Student: The target is a DUF3782 domain-containing protein from Methanobrevibacter: MKSKEEIGEKIELLNDKIAGLRAEEDELTNELKVILAGSELQSIMLTSTLVNSEAQNRDLLEKFEKRAVELNKRYEEASIDGNAELKNQTHAMIWTNDIRLDTIKWVLEEDYEEI

The starting nanobody, numbered sequentially along its chain, is: QVQLVESGGGLVQPGGSLRLSCAASGSSFKYSTMGWYRQAPGKQRELVAHIRRYGAADYADSVKGRFTISRDNAKNTVYLQMNSLKPEDTAVYYCNEQRERFDFDSGRFVVVYDSWGQGTQVTVSS

Computed backbone of the complex, before any changes:
Amino acid sequence: MKSKEEIGEKIELLNDKIAGLRAEEDELTNELKVILAGSELQSIMLTSTLVNSEAQNRDLLEKFEKRAVELNKRYEEASIDGNAELKNQTHAMIWTNDIRLDTIKWVLEEDYEEI
Amino acid sequence: QVQLVESGGGLVQPGGSLRLSCAASGSSFKYSTMGWYRQAPGKQRELVAHIRRYGAADYADSVKGRFTISRDNAKNTVYLQMNSLKPEDTAVYYCNEQRERFDFDSGRFVVVYDSWGQGTQVTVSS
Repeated sequence: MKSKEEIGEKIELLNDKIAGLRAEEDELTNELKVILAGSELQSIMLTSTLVNSEAQNRDLLEKFEKRAVELNKRYEEASIDGNAELKNQTHAMIWTNDIRLDTIKWVLEEDYEEI
Repeated sequence: QVQLVESGGGLVQPGGSLRLSCAASGSSFKYSTMGWYRQAPGKQRELVAHIRRYGAADYADSVKGRFTISRDNAKNTVYLQMNSLKPEDTAVYYCNEQRERFDFDSGRFVVVYDSWGQGTQVTVSS
């Protein structure tokens, strides 16, 4: 697991980036608005992991992996049904959940340890 | 390194079926988006289907309803079930493995690994 110092340094970098983007919020392109939203999600997720034990963070990983399987199934069902609105809504939920997954996996060193 | 080995190609009559398989030899399969691409003579390589790491699939419009992509993480294998084959489906079919990660610095999902198989020929002819 990443140290509390490593997590705290990442939170600080993210919060500096978030502050910079928010200062120009009225001028942001759609792409930059998405980057801002993703960075905010990561900062919140990292802050939660900082106060958790390793066991609590592994429970979070399991929770979000379970949600990923469920959301991916809903996406496929919406696609088969031709429901473009539900498909797009579910894709946004997958996007959010995948950011949380990749953040917690970085904290737990899951992806890096397998390479 | 990860190696991708396609199989299941061949010659088939219009209306027939084939099942392509792609076996991955690395440990990264379950974290990857797996895809099938095809390239007909004189044409650019095009996406046929992909399946995300947690199972969501997308298809090219030309194959929707006829082709099904699936994955078996226990066997490190992705499949393409091709039904109602047409002469226009004639191509070399390539397996692709892409691993994506949300990158802190860019605030985007980035491709951190991209690998291709050697291809398998599918010919649909009477």

Tutor: Every structure and outcome here comes from prediction rather than measurement.

Student: What do R52M and A56G do together?

Tutor: The variant ranks better and becomes the incumbent. In CDR2, Arg52 only grazes the target, whereas Met52 rests against its Tyr75. Gly56 loses alanine's packing but keeps the backbone hydrogen bond to target Asn72. Binder Ala57 now reaches Glu76, and binder Asp58 bonds to Ser79. Removing a methyl may let the loop settle, though methionine's fit against the aromatic ring could matter as much.

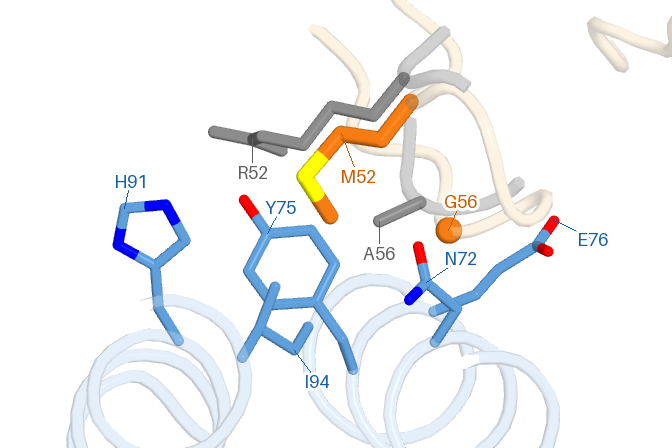
R52M and A56G near Asn72, Tyr75 and Glu76, with old side chains gray, new ones orange and target residues blue. Each close-up shows one of several predicted models, with close polar atoms joined by dashes; the text counts only contacts that most of the models share.

Student: What about F104L, S106Y and G107K in CDR3?

Tutor: The predicted effect is negative. Phe104 lies against target Lys10, Gln42, Thr103 and Trp106, but leucine merely brushes Lys17. Tyr106 loses serine's backbone hydrogen bond to that lysine, and Lys107 finds no lasting partner. The whole pose shifts, making blame hard to assign.

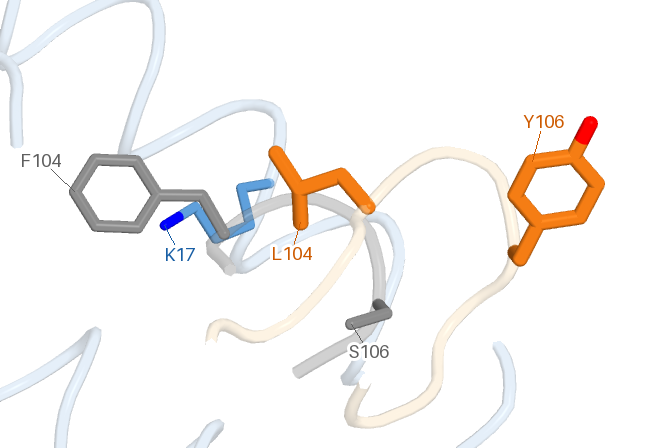
F104L and S106Y near target Lys17, with the old binder laid onto the new pose.

Student: And S28N, F104I and V112L?

Tutor: This is expected to be a stronger binder, and all three edits carry forward. Ile104 keeps the contacts with target Lys10, Gln42 and Trp106, trading Thr103 for Leu46. Leu112, also in CDR3, reaches target Ile115, where valine had no steady contact. Position 28 in CDR1 stays off the interface, so the hydrophobic edits are the likelier contributors.

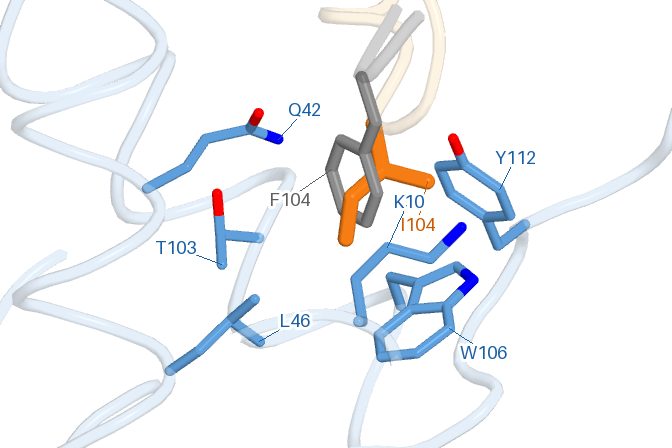
F104I among target Lys10, Gln42, Leu46 and Trp106.

Student: How do N28I, G56S and R101K fare?

Tutor: They rank far worse, with no reliable placement of the binder. In the incumbent, Gly56 bonds to target Asn72, while Arg101 in CDR3 touches target Asp102 and Tyr112 and bonds to the backbone of Asp111. Serine may crowd the first site, or lysine may miss arginine's broader hydrogen bonding.

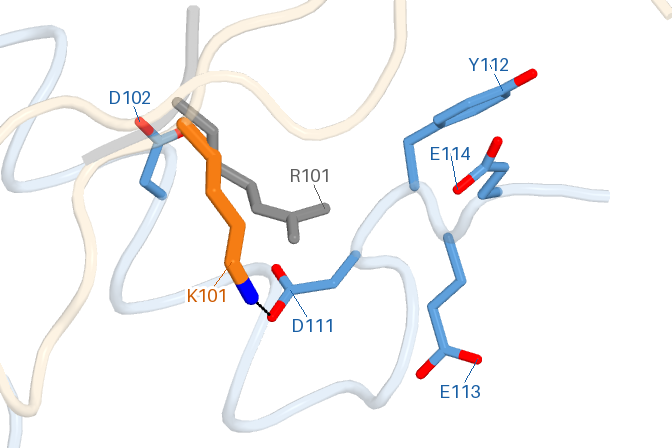
R101K near target Asp102, Asp111 and Tyr112.

Student: Suppose we take G56L with D58E.

Tutor: That scores far below the incumbent. Leu56 touches target Asn72, Tyr75 and Glu76, but glycine's backbone bond disappears. Glu58 loses aspartate's hydrogen bond to target Ser79 and salt bridge to Lys87, and binder Met52, Tyr54 and Ala57 also lose contacts. The extra bulk may push CDR2 off the helix.

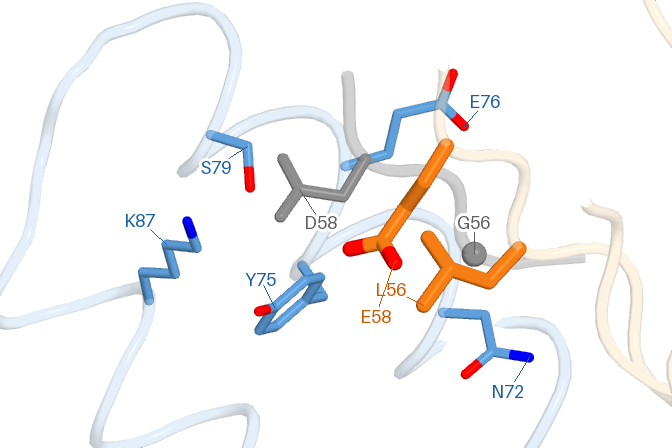
G56L and D58E beside target Asn72, Tyr75, Ser79 and Lys87.

Student: What happens with N28D and S106N?

Tutor: The pair is predicted to be neutral, so the incumbent stays. Asn106 bonds to target Lys17 through its backbone just as serine does, which needs no particular side chain. Asp28 brings a negative charge near target Glu113, without an evident net cost.

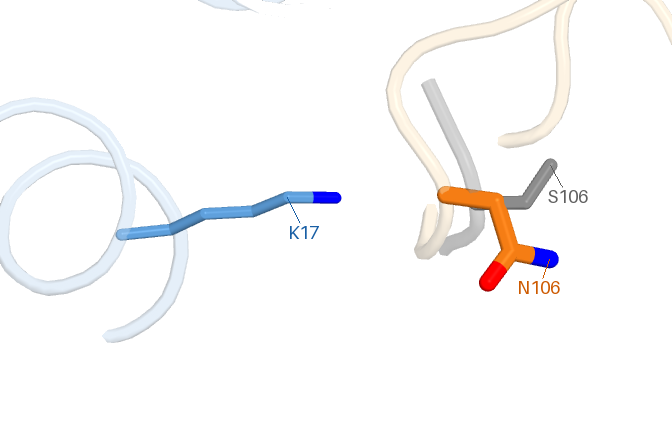
S106N beside target Lys17.

Student: And G107L with R108S?

Tutor: The ranking is essentially unchanged, and neither is kept. Where Gly107 only skims the surface, leucine meets target Leu13, Leu14 and Lys17 and adds a backbone bond to Lys17. Ser108, however, gives up arginine's salt bridge to target Glu31 and its packing against Ile35. Gain and loss may cancel.

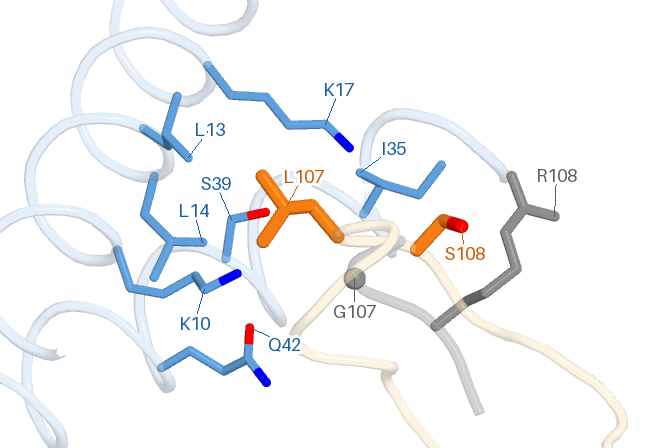
G107L and R108S near target Leu13, Leu14, Lys17 and Ile35.

Student: What do Y59R and S106V give?

Tutor: This variant scores level with the incumbent, which remains. Tyrosine and arginine at CDR2 position 59 both make only glancing contact around target Glu76 and Ser79, so the new charge forms no salt bridge. Val106 preserves the backbone bond to target Lys17.

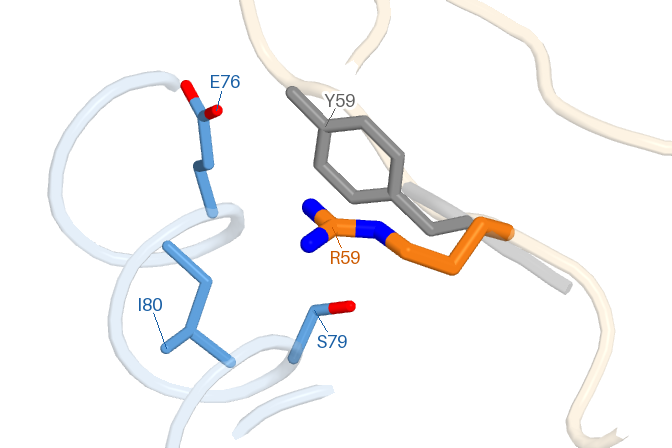
Y59R near target Glu76, Ser79 and Ile80.

Student: How about Y54T, D58E and F109Y?

Tutor: A much weaker binder is expected, and no dependable complex emerges. The incumbent's Tyr54 lies across target Glu65, Ala68, Asn72 and Leu101, a span threonine probably cannot cover. Glu58 lengthens the partner of target Lys87, and Tyr109 adds a hydroxyl to a ring that sits against target Trp95, Asp98 and Ile99. Any of these could contribute.

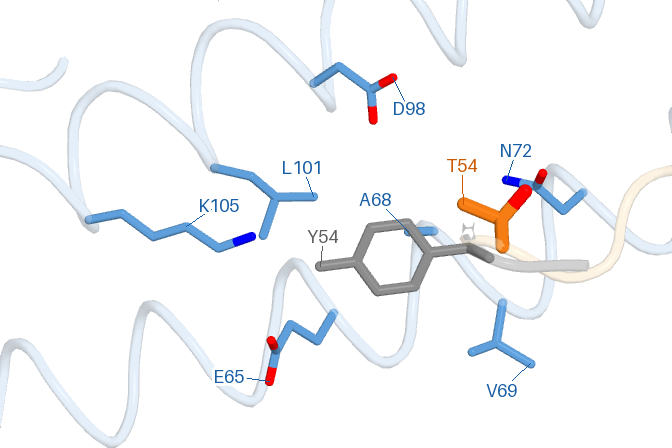
Y54T near target Glu65, Ala68, Asn72 and Leu101, with the variant laid onto the earlier design's pose.

Student: What if Y31K accompanies G107L and R108S?

Tutor: The combination is predicted to be beneficial and becomes the incumbent. In CDR1, Tyr31 hardly reaches the target, but Lys31 forms salt bridges with its Asp111 and Glu113 and bonds to the Asp111 backbone. Leu107 again covers target Leu13 and Leu14, while Ser108 has no stable contact. Since those two edits were neutral by themselves, Y31K makes the difference here, probably by complementing the acidic tail despite the nearby target Lys105.

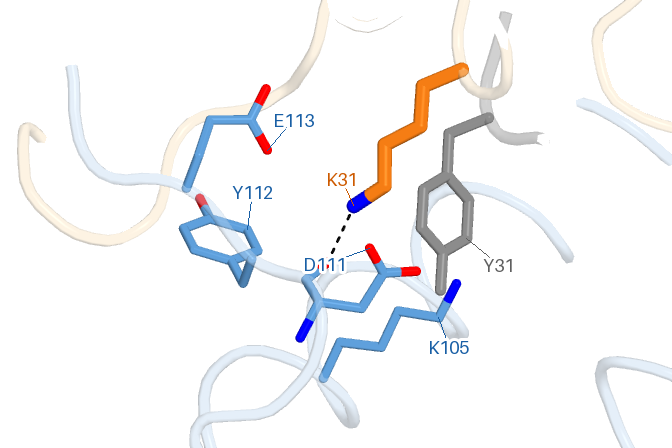
Y31K near target Lys105, Asp111 and Glu113.

Student: What comes of G56L, A57L and D105E?

Tutor: The predicted effect is strongly negative, and the binder's position is uncertain. Two leucines replace small residues that sit against target Asn72 and Glu76, so crowding is plausible. Binder Asp105 in CDR3 bonds to target Trp106 and, through its backbone, Lys10; a longer glutamate might disturb that geometry.

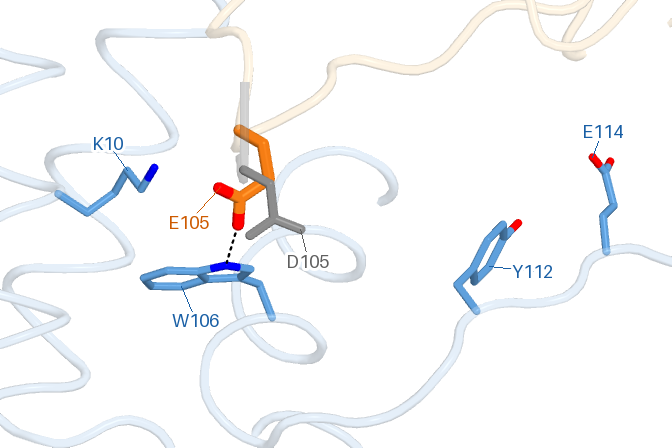
D105E near target Lys10 and Trp106.

Student: And R99N with L107W?

Tutor: It ranks worse. Asn99 in CDR3 loses arginine's salt bridge to target Glu113. Trp107 still covers target Leu13 and Leu14 and leans on Lys17, but leucine's backbone bond to that lysine goes, as does the bond from binder Ile104 to Lys10. The larger ring apparently fails to make up for the lost polar contacts.

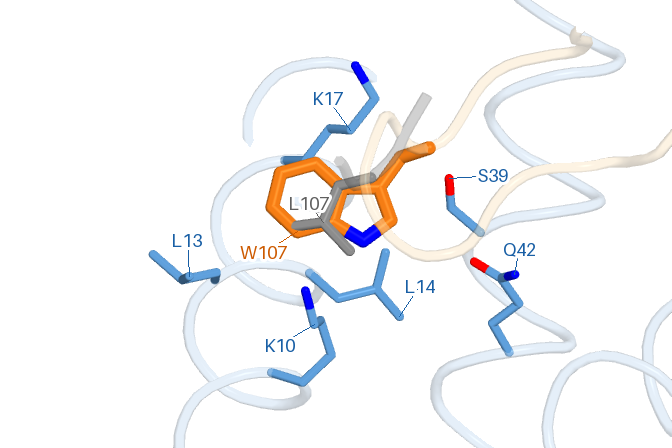
L107W near target Leu13, Leu14 and Lys17.

Student: What is the result of R53S and F102G?

Tutor: They are predicted to be highly deleterious, leaving no trustworthy pose. Arg53 in CDR2 pairs with target Asp98 and Asp102, and Phe102 in CDR3 nestles among target Val34, Ile35, Gly38, Trp95 and Ile99. The variant removes both a charge pair and a hydrophobic anchor, so their shares cannot be separated.

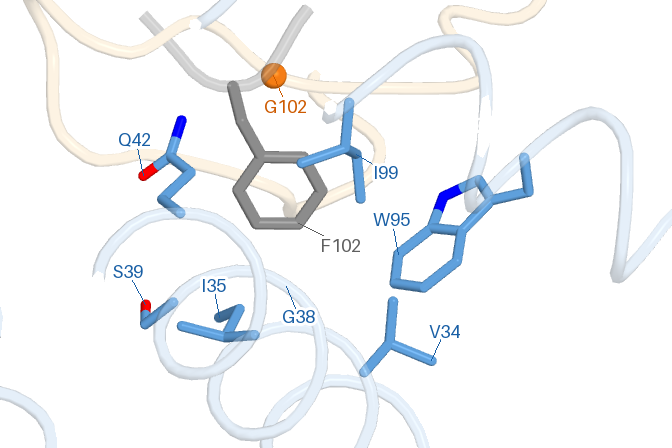
F102G among target Val34, Ile35, Gly38, Trp95 and Ile99.

Student: How do R101L and F102Q compare?

Tutor: They score far below the incumbent. Leu101 loses arginine's hydrogen bonds and salt bridge around target Tyr112 and Glu113. Gln102 retains only a faint touch on target Trp95, and binder Lys31 loses contacts with Asp111. The chemistry seems mismatched twice: a hydrocarbon for an acidic site, and an amide for a greasy one.

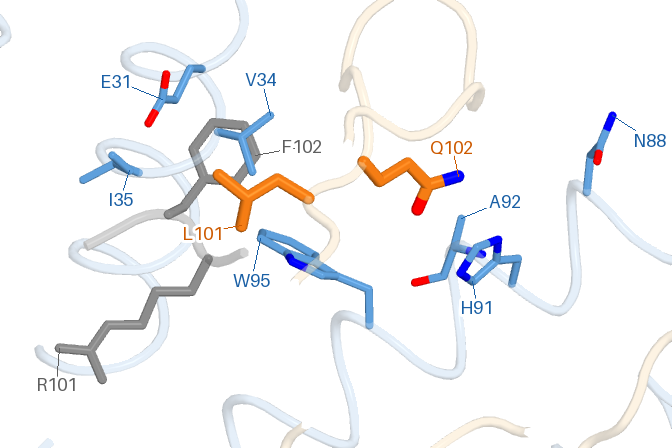
F102Q and R101L with target Val34, Ile35 and Trp95, the old binder laid onto the new pose.

Student: What about K31Y, M52R and G56A?

Tutor: These reversions rank far worse. Tyr31 touches target Lys105 and Asp111 but cannot form lysine's salt bridges. Arg52 only grazes the target, whereas methionine fits against its Tyr75, His91 and Ile94. Ala56 keeps the bond to target Asn72 and adds packing, yet binder Ala57 and Asp58 lose their links to Glu76 and Ser79, mirroring the first variant.

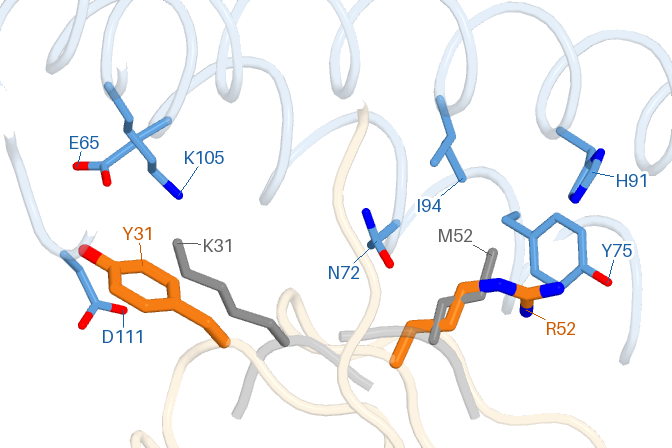
K31Y and M52R near target Tyr75, His91, Ile94, Lys105 and Asp111.

Student: And G56S with D58E?

Tutor: Binding is expected to be much weaker, with no credible docked arrangement. Gly56 and Asp58 hold CDR2 against target Asn72, Tyr75, Ser79 and Lys87, and each edit adds length there. Variants altering either position of the incumbent have consistently fared badly, suggesting a tight fit, although neither edit appears alone.

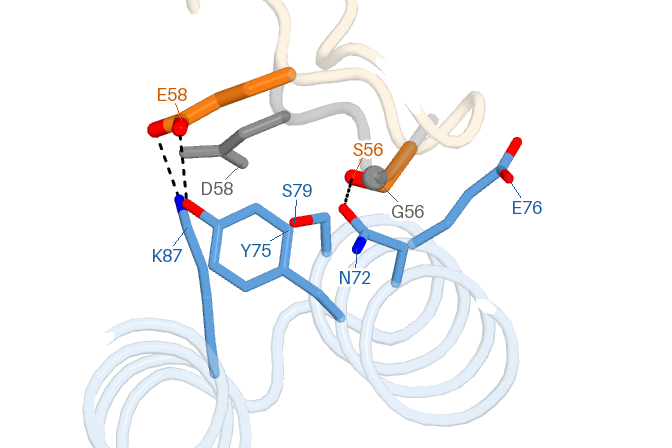
D58E and G56S near target Asn72, Tyr75, Ser79 and Lys87.

Student: What do Y59F, R101K and D103Q do?

Tutor: Their predicted effect is negative. Lys101 replaces arginine's network at target Tyr112 and Glu113 with a bond to the Glu114 backbone, so charge alone seems insufficient. Gln103 loses aspartate's hydrogen bond to target Tyr112 and contact with Ile115. Position 59 stays peripheral, making the CDR3 edits the likelier cause.

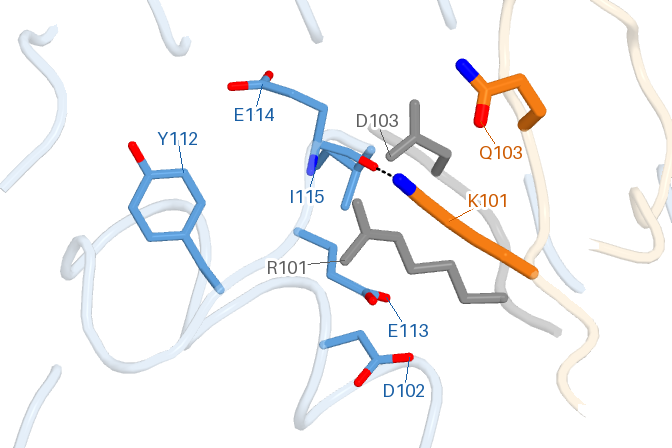
R101K and D103Q near target Tyr112, Glu113, Glu114 and Ile115.

Student: How does a variant with K31R, A57I and D58I fare?

Tutor: It ranks far worse and cannot be placed with confidence. Arg31 keeps the charge that suits target Asp111 and Glu113, though with a different shape. Ile57 adds bulk beside target Glu76, and Ile58 cannot supply aspartate's bonds to Ser79 and Lys87. I suspect CDR2, but that is an inference.

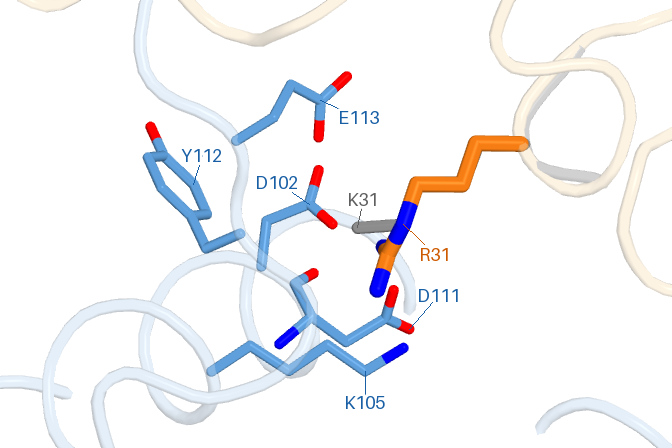
K31R near target Lys105, Asp111 and Glu113, with the variant laid onto the earlier design's pose.

Student: Which design comes out best overall?

Tutor: The one carrying S28N, Y31K, R52M, A56G, F104I, G107L, R108S and V112L. It ranks far better than the start, and its predicted interface is confident: QVQLVESGGGLVQPGGSLRLSCAASGSNFKKSTMGWYRQAPGKQRELVAHIMRYGGADYADSVKGRFTISRDNAKNTVYLQMNSLKPEDTAVYYCNEQRERFDIDSLSFVVLYDSWGQGTQVTVSS

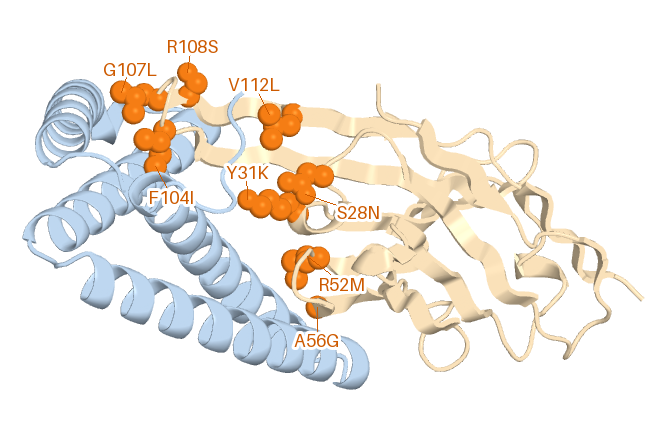
The whole final complex, with the target pale blue, the binder pale orange and side chains that differ from the start as orange spheres.

Student: So what does this target want from a binder?

Tutor: The predictions favor positive side chains facing its acidic residues: binder Lys31, Arg99 and Arg101 toward the tail around Asp111 and Glu113, and Arg53 toward Asp98 and Asp102. Y31K has the cleanest support, while most other preferences are inferred from grouped edits.

They also favor a compact CDR2 along the target helix bearing Asn72, Tyr75 and Ser79, with hydrophobic Met52, aromatic Tyr54, small Gly56 and Ala57, and a short acid, Asp58, reaching target Lys87. In CDR3, binder Phe102 fills the hydrophobic patch around target Ile35 and Trp95, Ile104 meets Trp106, Leu107 covers Leu13 and Leu14, and Leu112 reaches Ile115.

Binder positions 28 and 59 look tolerant, and 106 accepts serine, asparagine or valine. The predictions argue against enlarging positions 56 to 58, shrinking the aromatics at 54 and 102 or making them polar, and giving up the arginines that face the target's acidic patches.